The target was the hAT-like transposase RNase-H fold domain-containing protein from Maleae, and the binder was an 85-residue minibinder.

Target sequence (possibly one domain of the full protein): MKNLRLSVFRHGFNSSECRKTAENALSRIRMLKQEKALKAETSTDIARDWDELLIRVKTTEHLLDLYVLFESFCKSVLDNLSIMEEQKKFPAEVKEAITSLIFAAPTCTKDVPELMTLRKIFEKKYGEKFVSEETNLQSPDCAVNLAMVMKLRYYYEEAAKIENRKLKANV

Starting design: MSIEEQIKNFFGNDEEAFELFEEFSSLKQDLEEAEEEADDDDEEIEEEIEELKKEMIDIIKELVNDKGFSLYKVVKFLFKIAAQA

Modelled complex:
Amino acid sequence: MKNLRLSVFRHGFNSSECRKTAENALSRIRMLKQEKALKAETSTDIARDWDELLIRVKTTEHLLDLYVLFESFCKSVLDNLSIMEEQKKFPAEVKEAITSLIFAAPTCTKDVPELMTLRKIFEKKYGEKFVSEETNLQSPDCAVNLAMVMKLRYYYEEAAKIENRKLKANV
Amino acid sequence: MSIEEQIKNFFGNDEEAFELFEEFSSLKQDLEEAEEEADDDDEEIEEEIEELKKEMIDIIKELVNDKGFSLYKVVKFLFKIAAQA
């Protein structure tokens, strides 16, 4: 009886580590959001053409919106740590936040490495197979925030395409 | 909030900035109409499109450089208002 419980406790949820990681992620996201907003607001570099101007503004807007979503998800995790400690089941109250952060984590490793740390904490608590299935966009039960996915892909995929076109034009 | 209230909140009592906004809005409508009429072979429409875009950029330059508005906020506001129309 007690030996089985000892094994579960060793692999259980470390809410202190989760809290510290989510607080560090929130702090970094707020810093990045403020930095990017300030750079956008103080820029005097008006694009050479209309299409470049629109793409630049839209790219900035999607990034700032993405950071607002990340803040909301990190806050939701912090607000629900008690429920996560008390339940073995994946809590419905925090499901969107957790699955969205897990989904975004690999794409954001350079900018917000704390998201990968959170992903590993959640994989340890809920299992890698379960987490992989819950973040599968093809699943009808997927709780990942689709607005976040759209903004994440726009910034990291479309911004890269724009940079490549600029390099070609300057050759 | 009404479109007029949003414009007043953004530009305040700066009548010159409001006139620039009205000119921008007219140019944007003309651009949208020209883009709907354009095809690949119509050089005159393509020239009109490029001229309209240049005039719209010049208005943005005046709002930013002469009136001191933030480039990001001005462009975002101008296209937000168009989406509400």

Every structure and every ranking described here came from computation, and none was measured in the laboratory.

The first mutant carried p.Phe79Met, in helix 4 of the binder. It ranked better than the starting design and became the current lead. Phe79 had packed only on the target's Leu54, whereas Met79 also reached the target's Val57 and Lys58. A long, flexible hydrophobic side chain probably suits this patch.

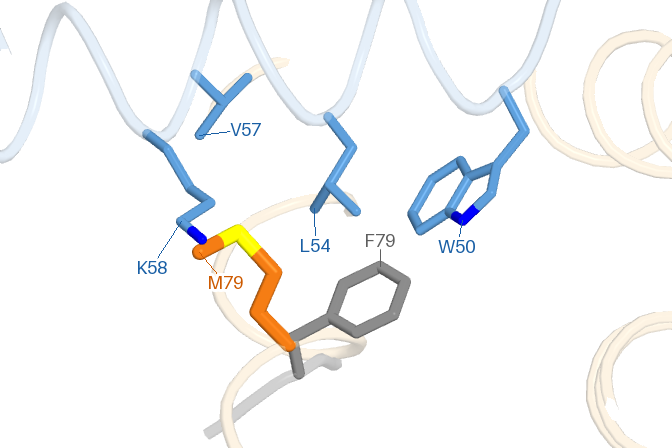
Close-up of p.Phe79Met, with the old side chain in gray, the new one in orange and the target's Trp50, Leu54, Val57 and Lys58 in blue. In every panel, a dashed line is a polar contact in that particular model; a bond that most other predictions lack is treated as absent in the text.

The next mutant had p.Phe77Asn, also in helix 4. It ranked worse than the current lead, which was kept. Neither Phe77 nor Asn77 held a steady contact with the target, yet the pose shifted and the binder's Lys53 lost its salt bridge with the target's Asp51. Putting a polar residue in place of a large hydrophobic one may have disturbed the binder's own packing.

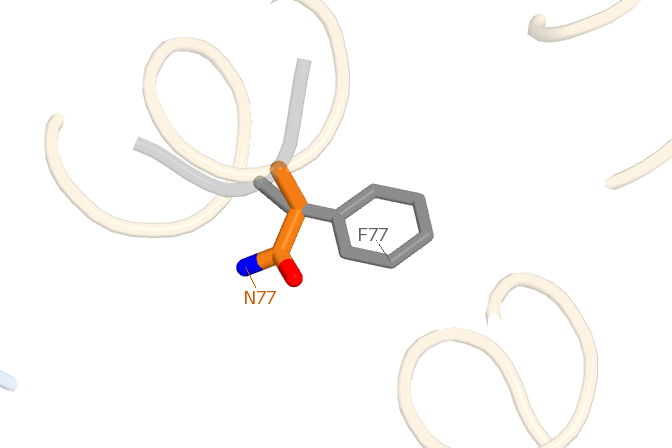
Close-up of p.Phe77Asn, with the old binder laid onto the new pose and no target residue close enough to be drawn.

In helix 3, p.Met56Lys was the following change, and the mutant ranked level with the current lead, which stayed as it was. Met56 had packed on the target's Trp50, and Lys56 did the same, which may be why so little changed. Elsewhere, the binder's Lys53 lost its packing on the target's Asp51, and Ile60 lost Leu53.

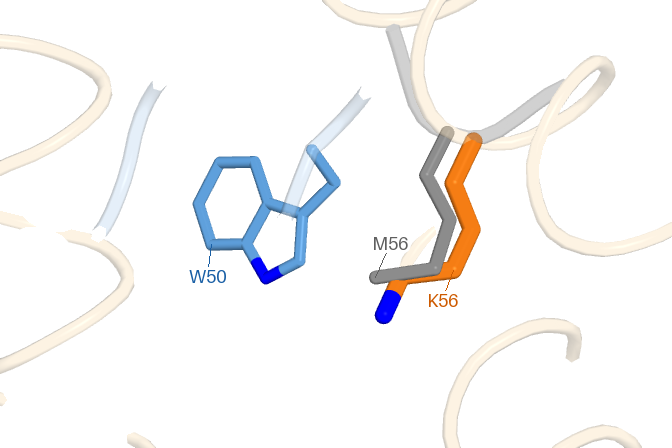
Close-up of p.Met56Lys beside the target's Trp50.

Two changes in helix 3 came together in p.Met56Leu/p.Ile60Trp. This mutant was inferior by the score and was not carried forward. Leu56 lost the contact that Met56 had made with the target's Trp50, while Trp60 kept Ile60's packing on Trp50 and Leu53. The lost contact is a plausible cause, but the two changes were not tested apart.

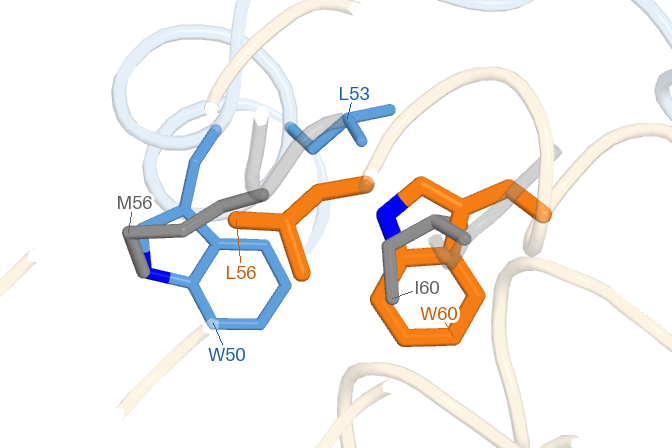
Close-up of p.Met56Leu/p.Ile60Trp with the target's Trp50 and Leu53.

At the first residue of helix 4, the change was p.Leu71Pro. The mutant was superior by the score and replaced the current lead. Leu71 had packed on the target's Thr44, Ile46 and Leu53; Pro71 kept the first two and gave up Leu53. The contacts at this position therefore do not explain the gain, although the binder's Val64 newly packed on Ile46 and Lys53 on Trp50.

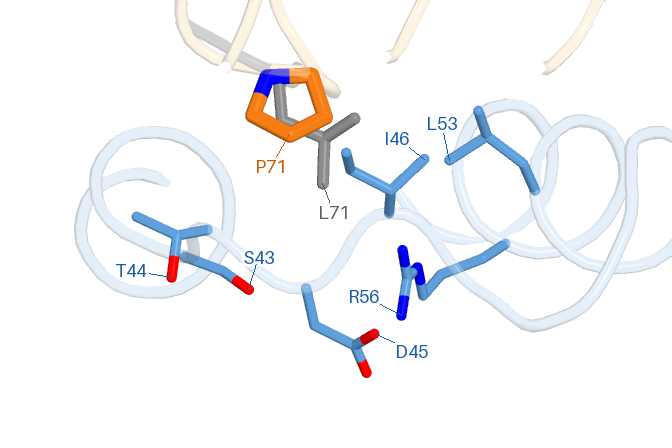
Close-up of p.Leu71Pro with the target's Ser43, Thr44, Asp45, Ile46, Leu53 and Arg56.

The change p.Met56Lys was then made again, this time on the lead containing Pro71. Here it ranked far worse, and the lead kept Met56. Lys56 still packed on the target's Trp50, and the binder's Ile60 even gained a contact there. Nothing in the contacts accounts for the large drop, or for the difference from the earlier, neutral result.

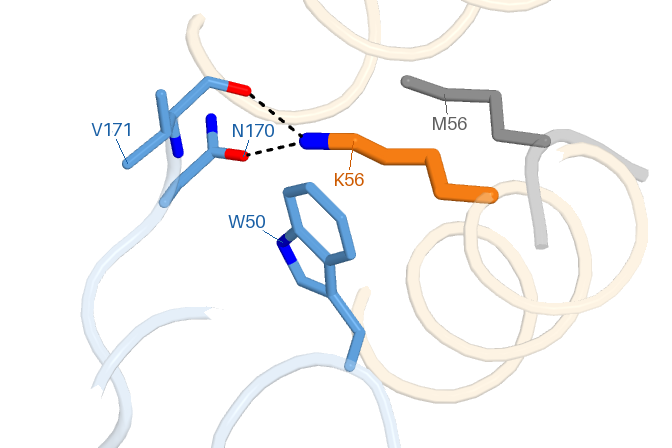
Close-up of p.Met56Lys in the Pro71 background, with the target's Trp50, Asn170 and Val171.

The next mutant paired a change in helix 3 with one in helix 4, p.Ile57Tyr/p.Val75Ala. It ranked lower than the current lead and was dropped. Tyr57 kept Ile57's packing on the target's Ile46, Asp49 and Leu53, and added Arg48, Trp50 and a hydrogen bond to the backbone of Ala47. Val75 had packed on the target's Trp50, Leu53 and Val57, but the smaller Ala75 held only Leu53. That loss may have outweighed the tyrosine's gains, though the pair cannot be separated.

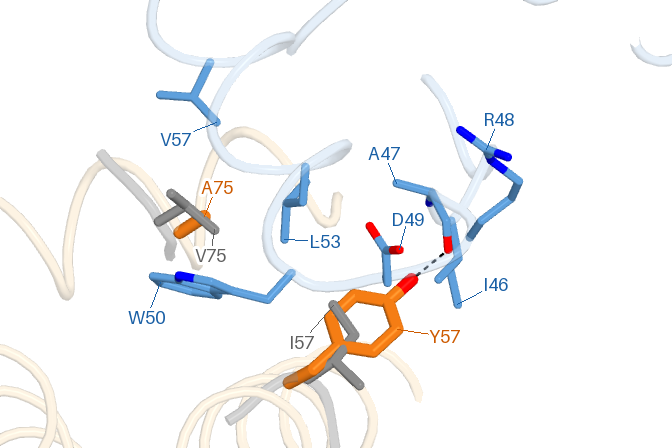
Close-up of p.Ile57Tyr/p.Val75Ala with the target's Ile46, Ala47, Arg48, Asp49, Trp50, Leu53 and Val57.

With p.Leu31Ile, in helix 2, the mutant was predicted to be no better and no worse than the current lead, which was retained. Leu31 had only grazed the target's Trp50, and Ile31 made no steady contact. Swapping one hydrophobic residue for another of equal size at the interface's margin would be expected to matter little.

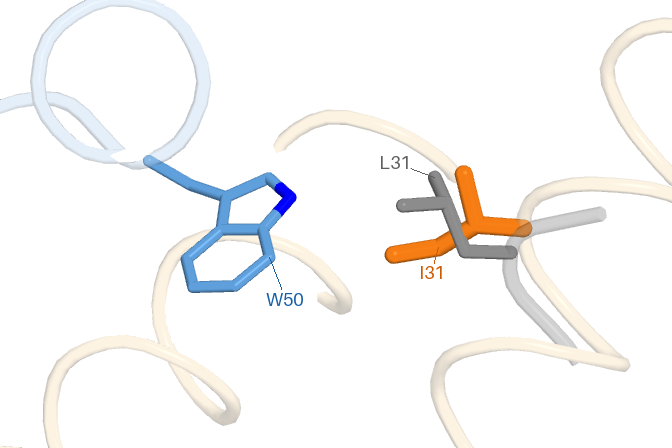
Close-up of p.Leu31Ile near the target's Trp50.

The mutant with p.Tyr72Val, in helix 4, ranked far below the current lead and was rejected. Tyr72 had packed on the target's Ala40, Glu41, Val57, Thr60 and Glu61, and hydrogen-bonded to Glu61. Val72 packed only on Val57 and Arg56, and the binder's Lys76 lost its salt bridge with Glu61. Valine is probably too small, and it cannot form the hydrogen bond.

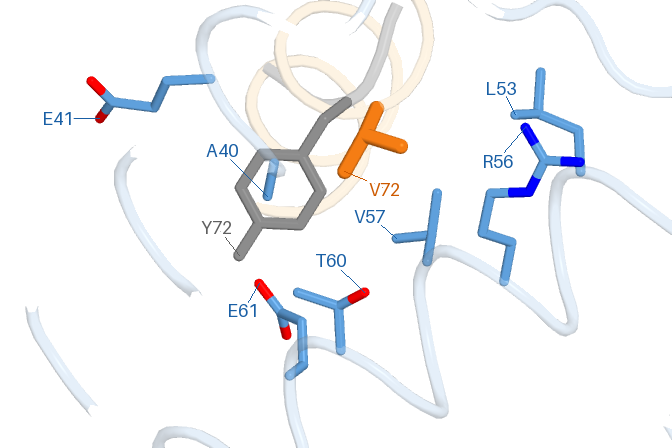
Close-up of p.Tyr72Val with the target's Ala40, Glu41, Leu53, Arg56, Val57, Thr60 and Glu61.

A helix 3 change and one in the loop before helix 4 made up p.Ile57Leu/p.Ser70Asn. The pair ranked better and became the current lead. Leu57 kept only Asp49 of Ile57's target contacts, losing Ile46 and Leu53. Ser70 had hydrogen-bonded to the backbone of the target's Glu41; Asn70 did so to the backbones of both Glu41 and Ser43, and also packed on Glu41. The asparagine's added contacts may have contributed, but neither change was tested alone.

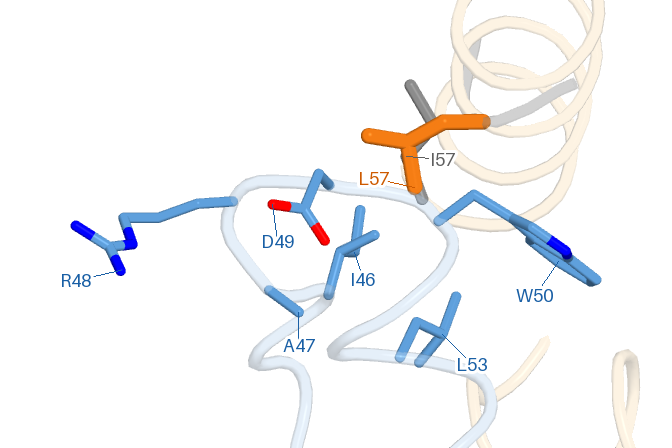
Close-up of p.Ile57Leu with the target's Ile46, Ala47, Arg48, Asp49, Trp50 and Leu53.

Next came p.Ile60Val, in helix 3, which was predicted to be harmless; the lead kept Ile60. The isoleucine had packed on the target's Leu53, while Val60 made only light contact with Ile46, Trp50 and Leu53. The two side chains are both hydrophobic and differ little in size, which fits the small effect.

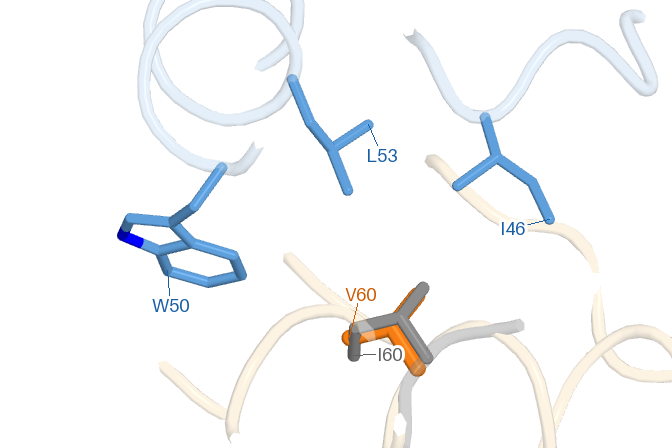
Close-up of p.Ile60Val with the target's Ile46, Trp50 and Leu53.

The double mutant p.Leu31Glu/p.Lys53Val, with changes in helices 2 and 3, ranked far worse than the current lead and was discarded. Neither Leu31 nor Glu31 had a steady target contact. Lys53 had packed on the target's Trp50 and Asp51 and formed a salt bridge with Asp51, whereas Val53 kept only Trp50. Losing the positive charge near Asp51 is a likely cause, but a contribution from Glu31 cannot be excluded.

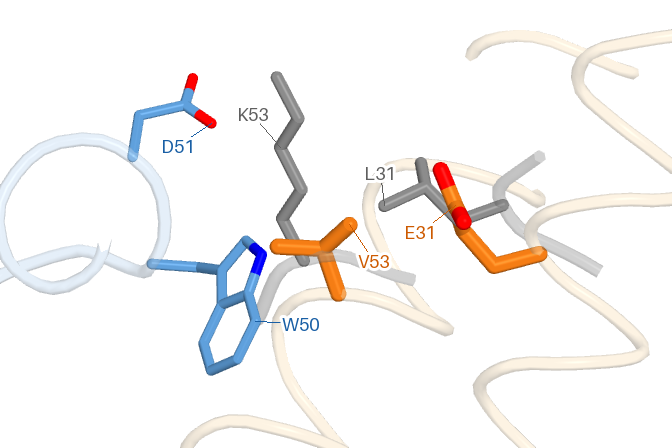
Close-up of p.Leu31Glu/p.Lys53Val with the target's Trp50 and Asp51.

In the loop between helices 2 and 3, p.Asp41Gly gave a mutant that ranked about equal to the current lead, which was left unchanged. Neither Asp41 nor Gly41 had a steady contact with the target, in keeping with the lack of effect.

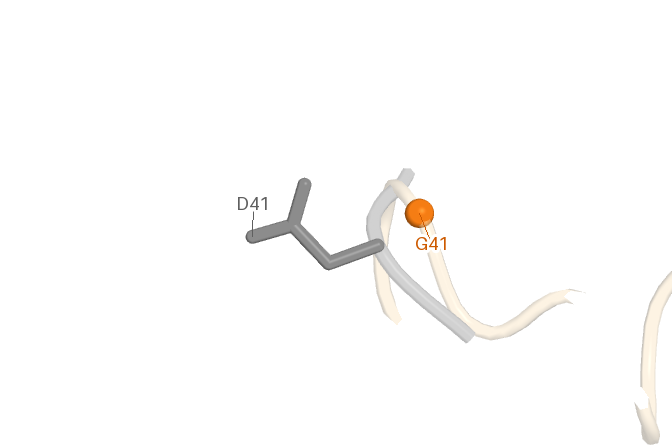
Close-up of p.Asp41Gly, where no target residue is close enough to be drawn.

Helices 3 and 4 were both altered in p.Leu57Lys/p.Lys76His, a mutant predicted to be strongly harmful and not kept. Leu57 had packed on the target's Asp49, but Lys57 made no steady contact. Lys76 had packed on the target's Glu61 and formed a salt bridge with it; His76 packed on Val57 instead. Loss of that charge pairing may explain part of the drop, though the share of each change is unknown.

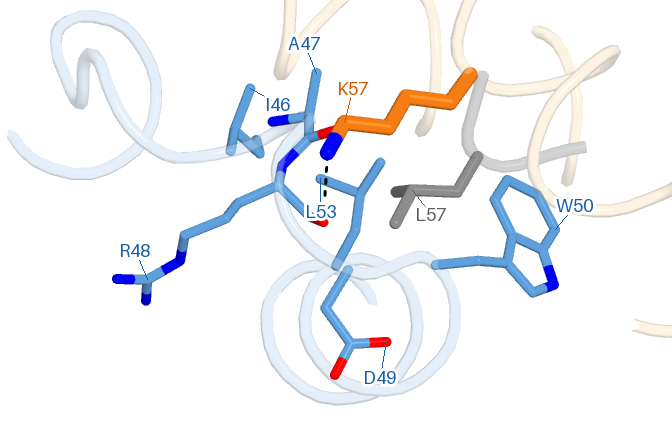
Close-up of p.Leu57Lys with the target's Ile46, Ala47, Arg48, Asp49, Trp50 and Leu53.

The mutant with p.Lys53Arg, in helix 3, was far inferior by the score, so Lys53 remained in the lead. Arg53 kept the packing on the target's Trp50 and Asp51 as well as the salt bridge with Asp51. These contacts give no explanation for the result; a positive charge here was evidently not enough by itself.

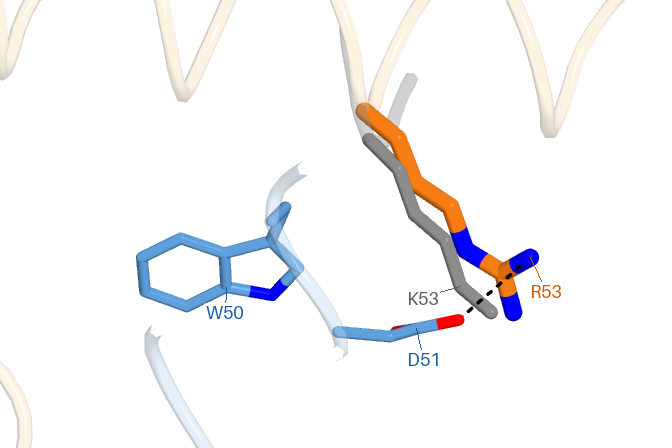
Close-up of p.Lys53Arg with the target's Trp50 and Asp51.

Changes in helices 2 and 4 were combined in p.Phe24Thr/p.Lys76Glu, which ranked far lower than the current lead and went no further. Phe24 had packed on the target's Trp50, and Thr24 made no steady contact. Glu76 replaced a salt bridge with a like charge close to the target's Glu61, and the binder's Tyr72 lost its hydrogen bond to that residue. Repulsion and the lost aromatic contact could both have played a part.

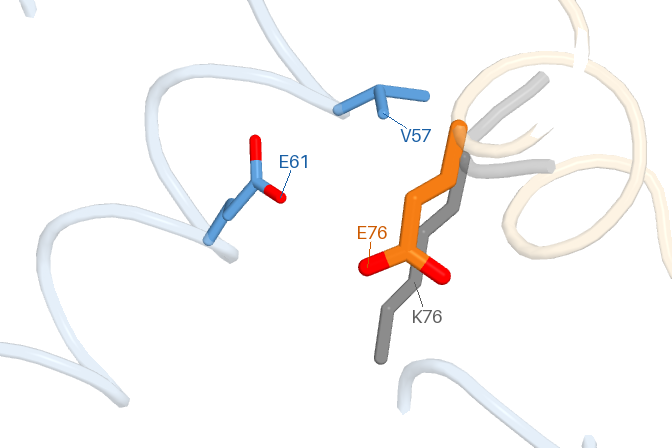
Close-up of p.Lys76Glu with the target's Val57 and Glu61.

Position 57 in helix 3 was changed alone in p.Leu57Gly, and the mutant ranked worse, leaving the lead in place. Gly57 only skimmed the target's Asp49, Trp50 and Leu53, and the binder's Asn70 lost its packing on Glu41. Glycine offers no side chain to pack and tends to loosen a helix, a probable reason for the decline.

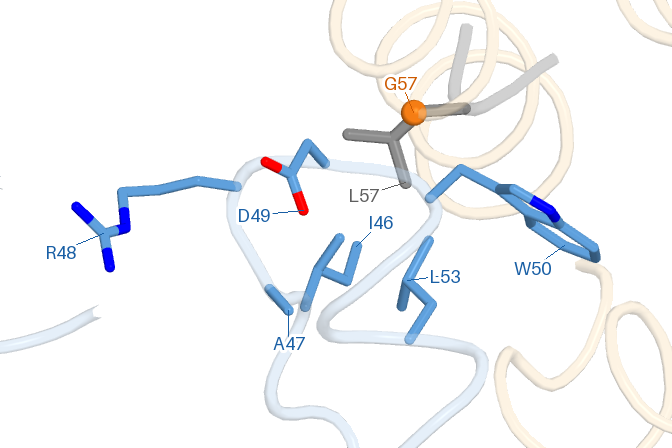
Close-up of p.Leu57Gly with the target's Ile46, Ala47, Arg48, Asp49, Trp50 and Leu53.

With p.Tyr72Leu, in helix 4, the mutant ranked far worse than the current lead, which kept its tyrosine. Leu72 still packed on the target's Ala40, Val57 and Thr60, but lost Glu41, Glu61 and the hydrogen bond to Glu61. Hydrophobic bulk alone apparently could not replace the tyrosine.

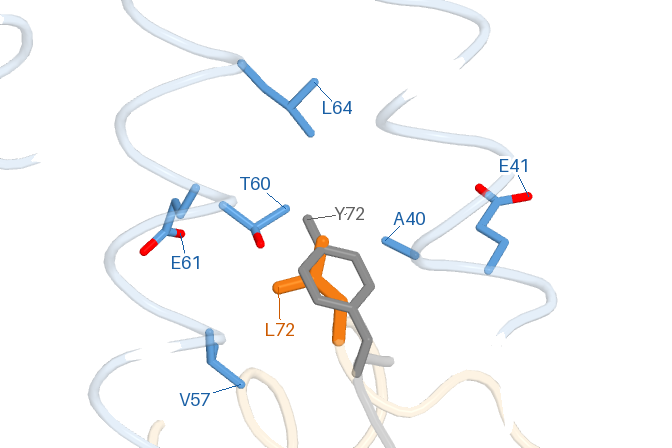
Close-up of p.Tyr72Leu with the target's Ala40, Glu41, Val57, Thr60, Glu61 and Leu64.

The best design overall was thus the lead carrying p.Ile57Leu/p.Ser70Asn/p.Leu71Pro/p.Phe79Met, which ranked far better than the starting design and had a confidently predicted interface.

Final design: MSIEEQIKNFFGNDEEAFELFEEFSSLKQDLEEAEEEADDDDEEIEEEIEELKKEMLDIIKELVNDKGFNPYKVVKFLMKIAAQA

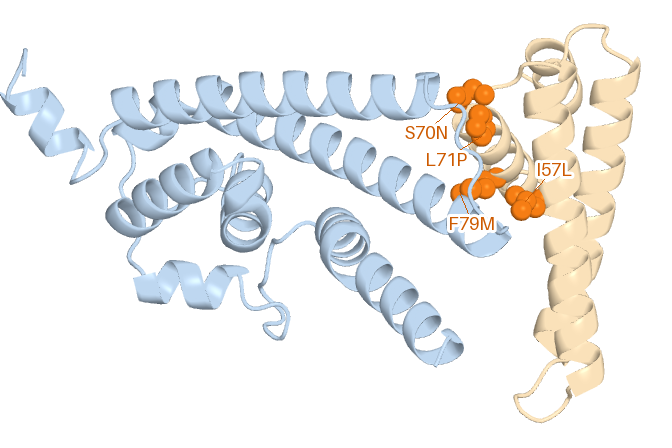
The whole final complex, with the target in pale blue, the binder in pale orange and the side chains that differ from the starting design as orange spheres.

For this target, the predictions favor a binder whose helices 3 and 4 carry most of the interface. The clearest requirement is tyrosine at position 72, which combines packing with a hydrogen bond to the target's Glu61; both valine and leucine ranked far worse. Lysine is favored at position 53, near the target's Trp50 and Asp51, and even arginine was a poor substitute, for reasons the contacts do not show. Lysine at position 76 pairs with Glu61, and both mutants that lost it fell sharply, though each carried a second change.

Methionine at position 79 and proline at position 71 each helped when introduced alone. Leucine at position 57 and asparagine at position 70 helped as a pair, and glycine at position 57 was harmful. Position 60 tolerated valine, so a modest hydrophobic residue seems sufficient there. Methionine is the safer choice at position 56, because lysine was neutral in one background and strongly harmful in another. Phe77 is also worth keeping, despite having no steady target contact. The predictions advise against trimming the aromatic residue at position 72 or placing a negative charge near Glu61, while positions 31 and 41 leave some freedom for mild changes.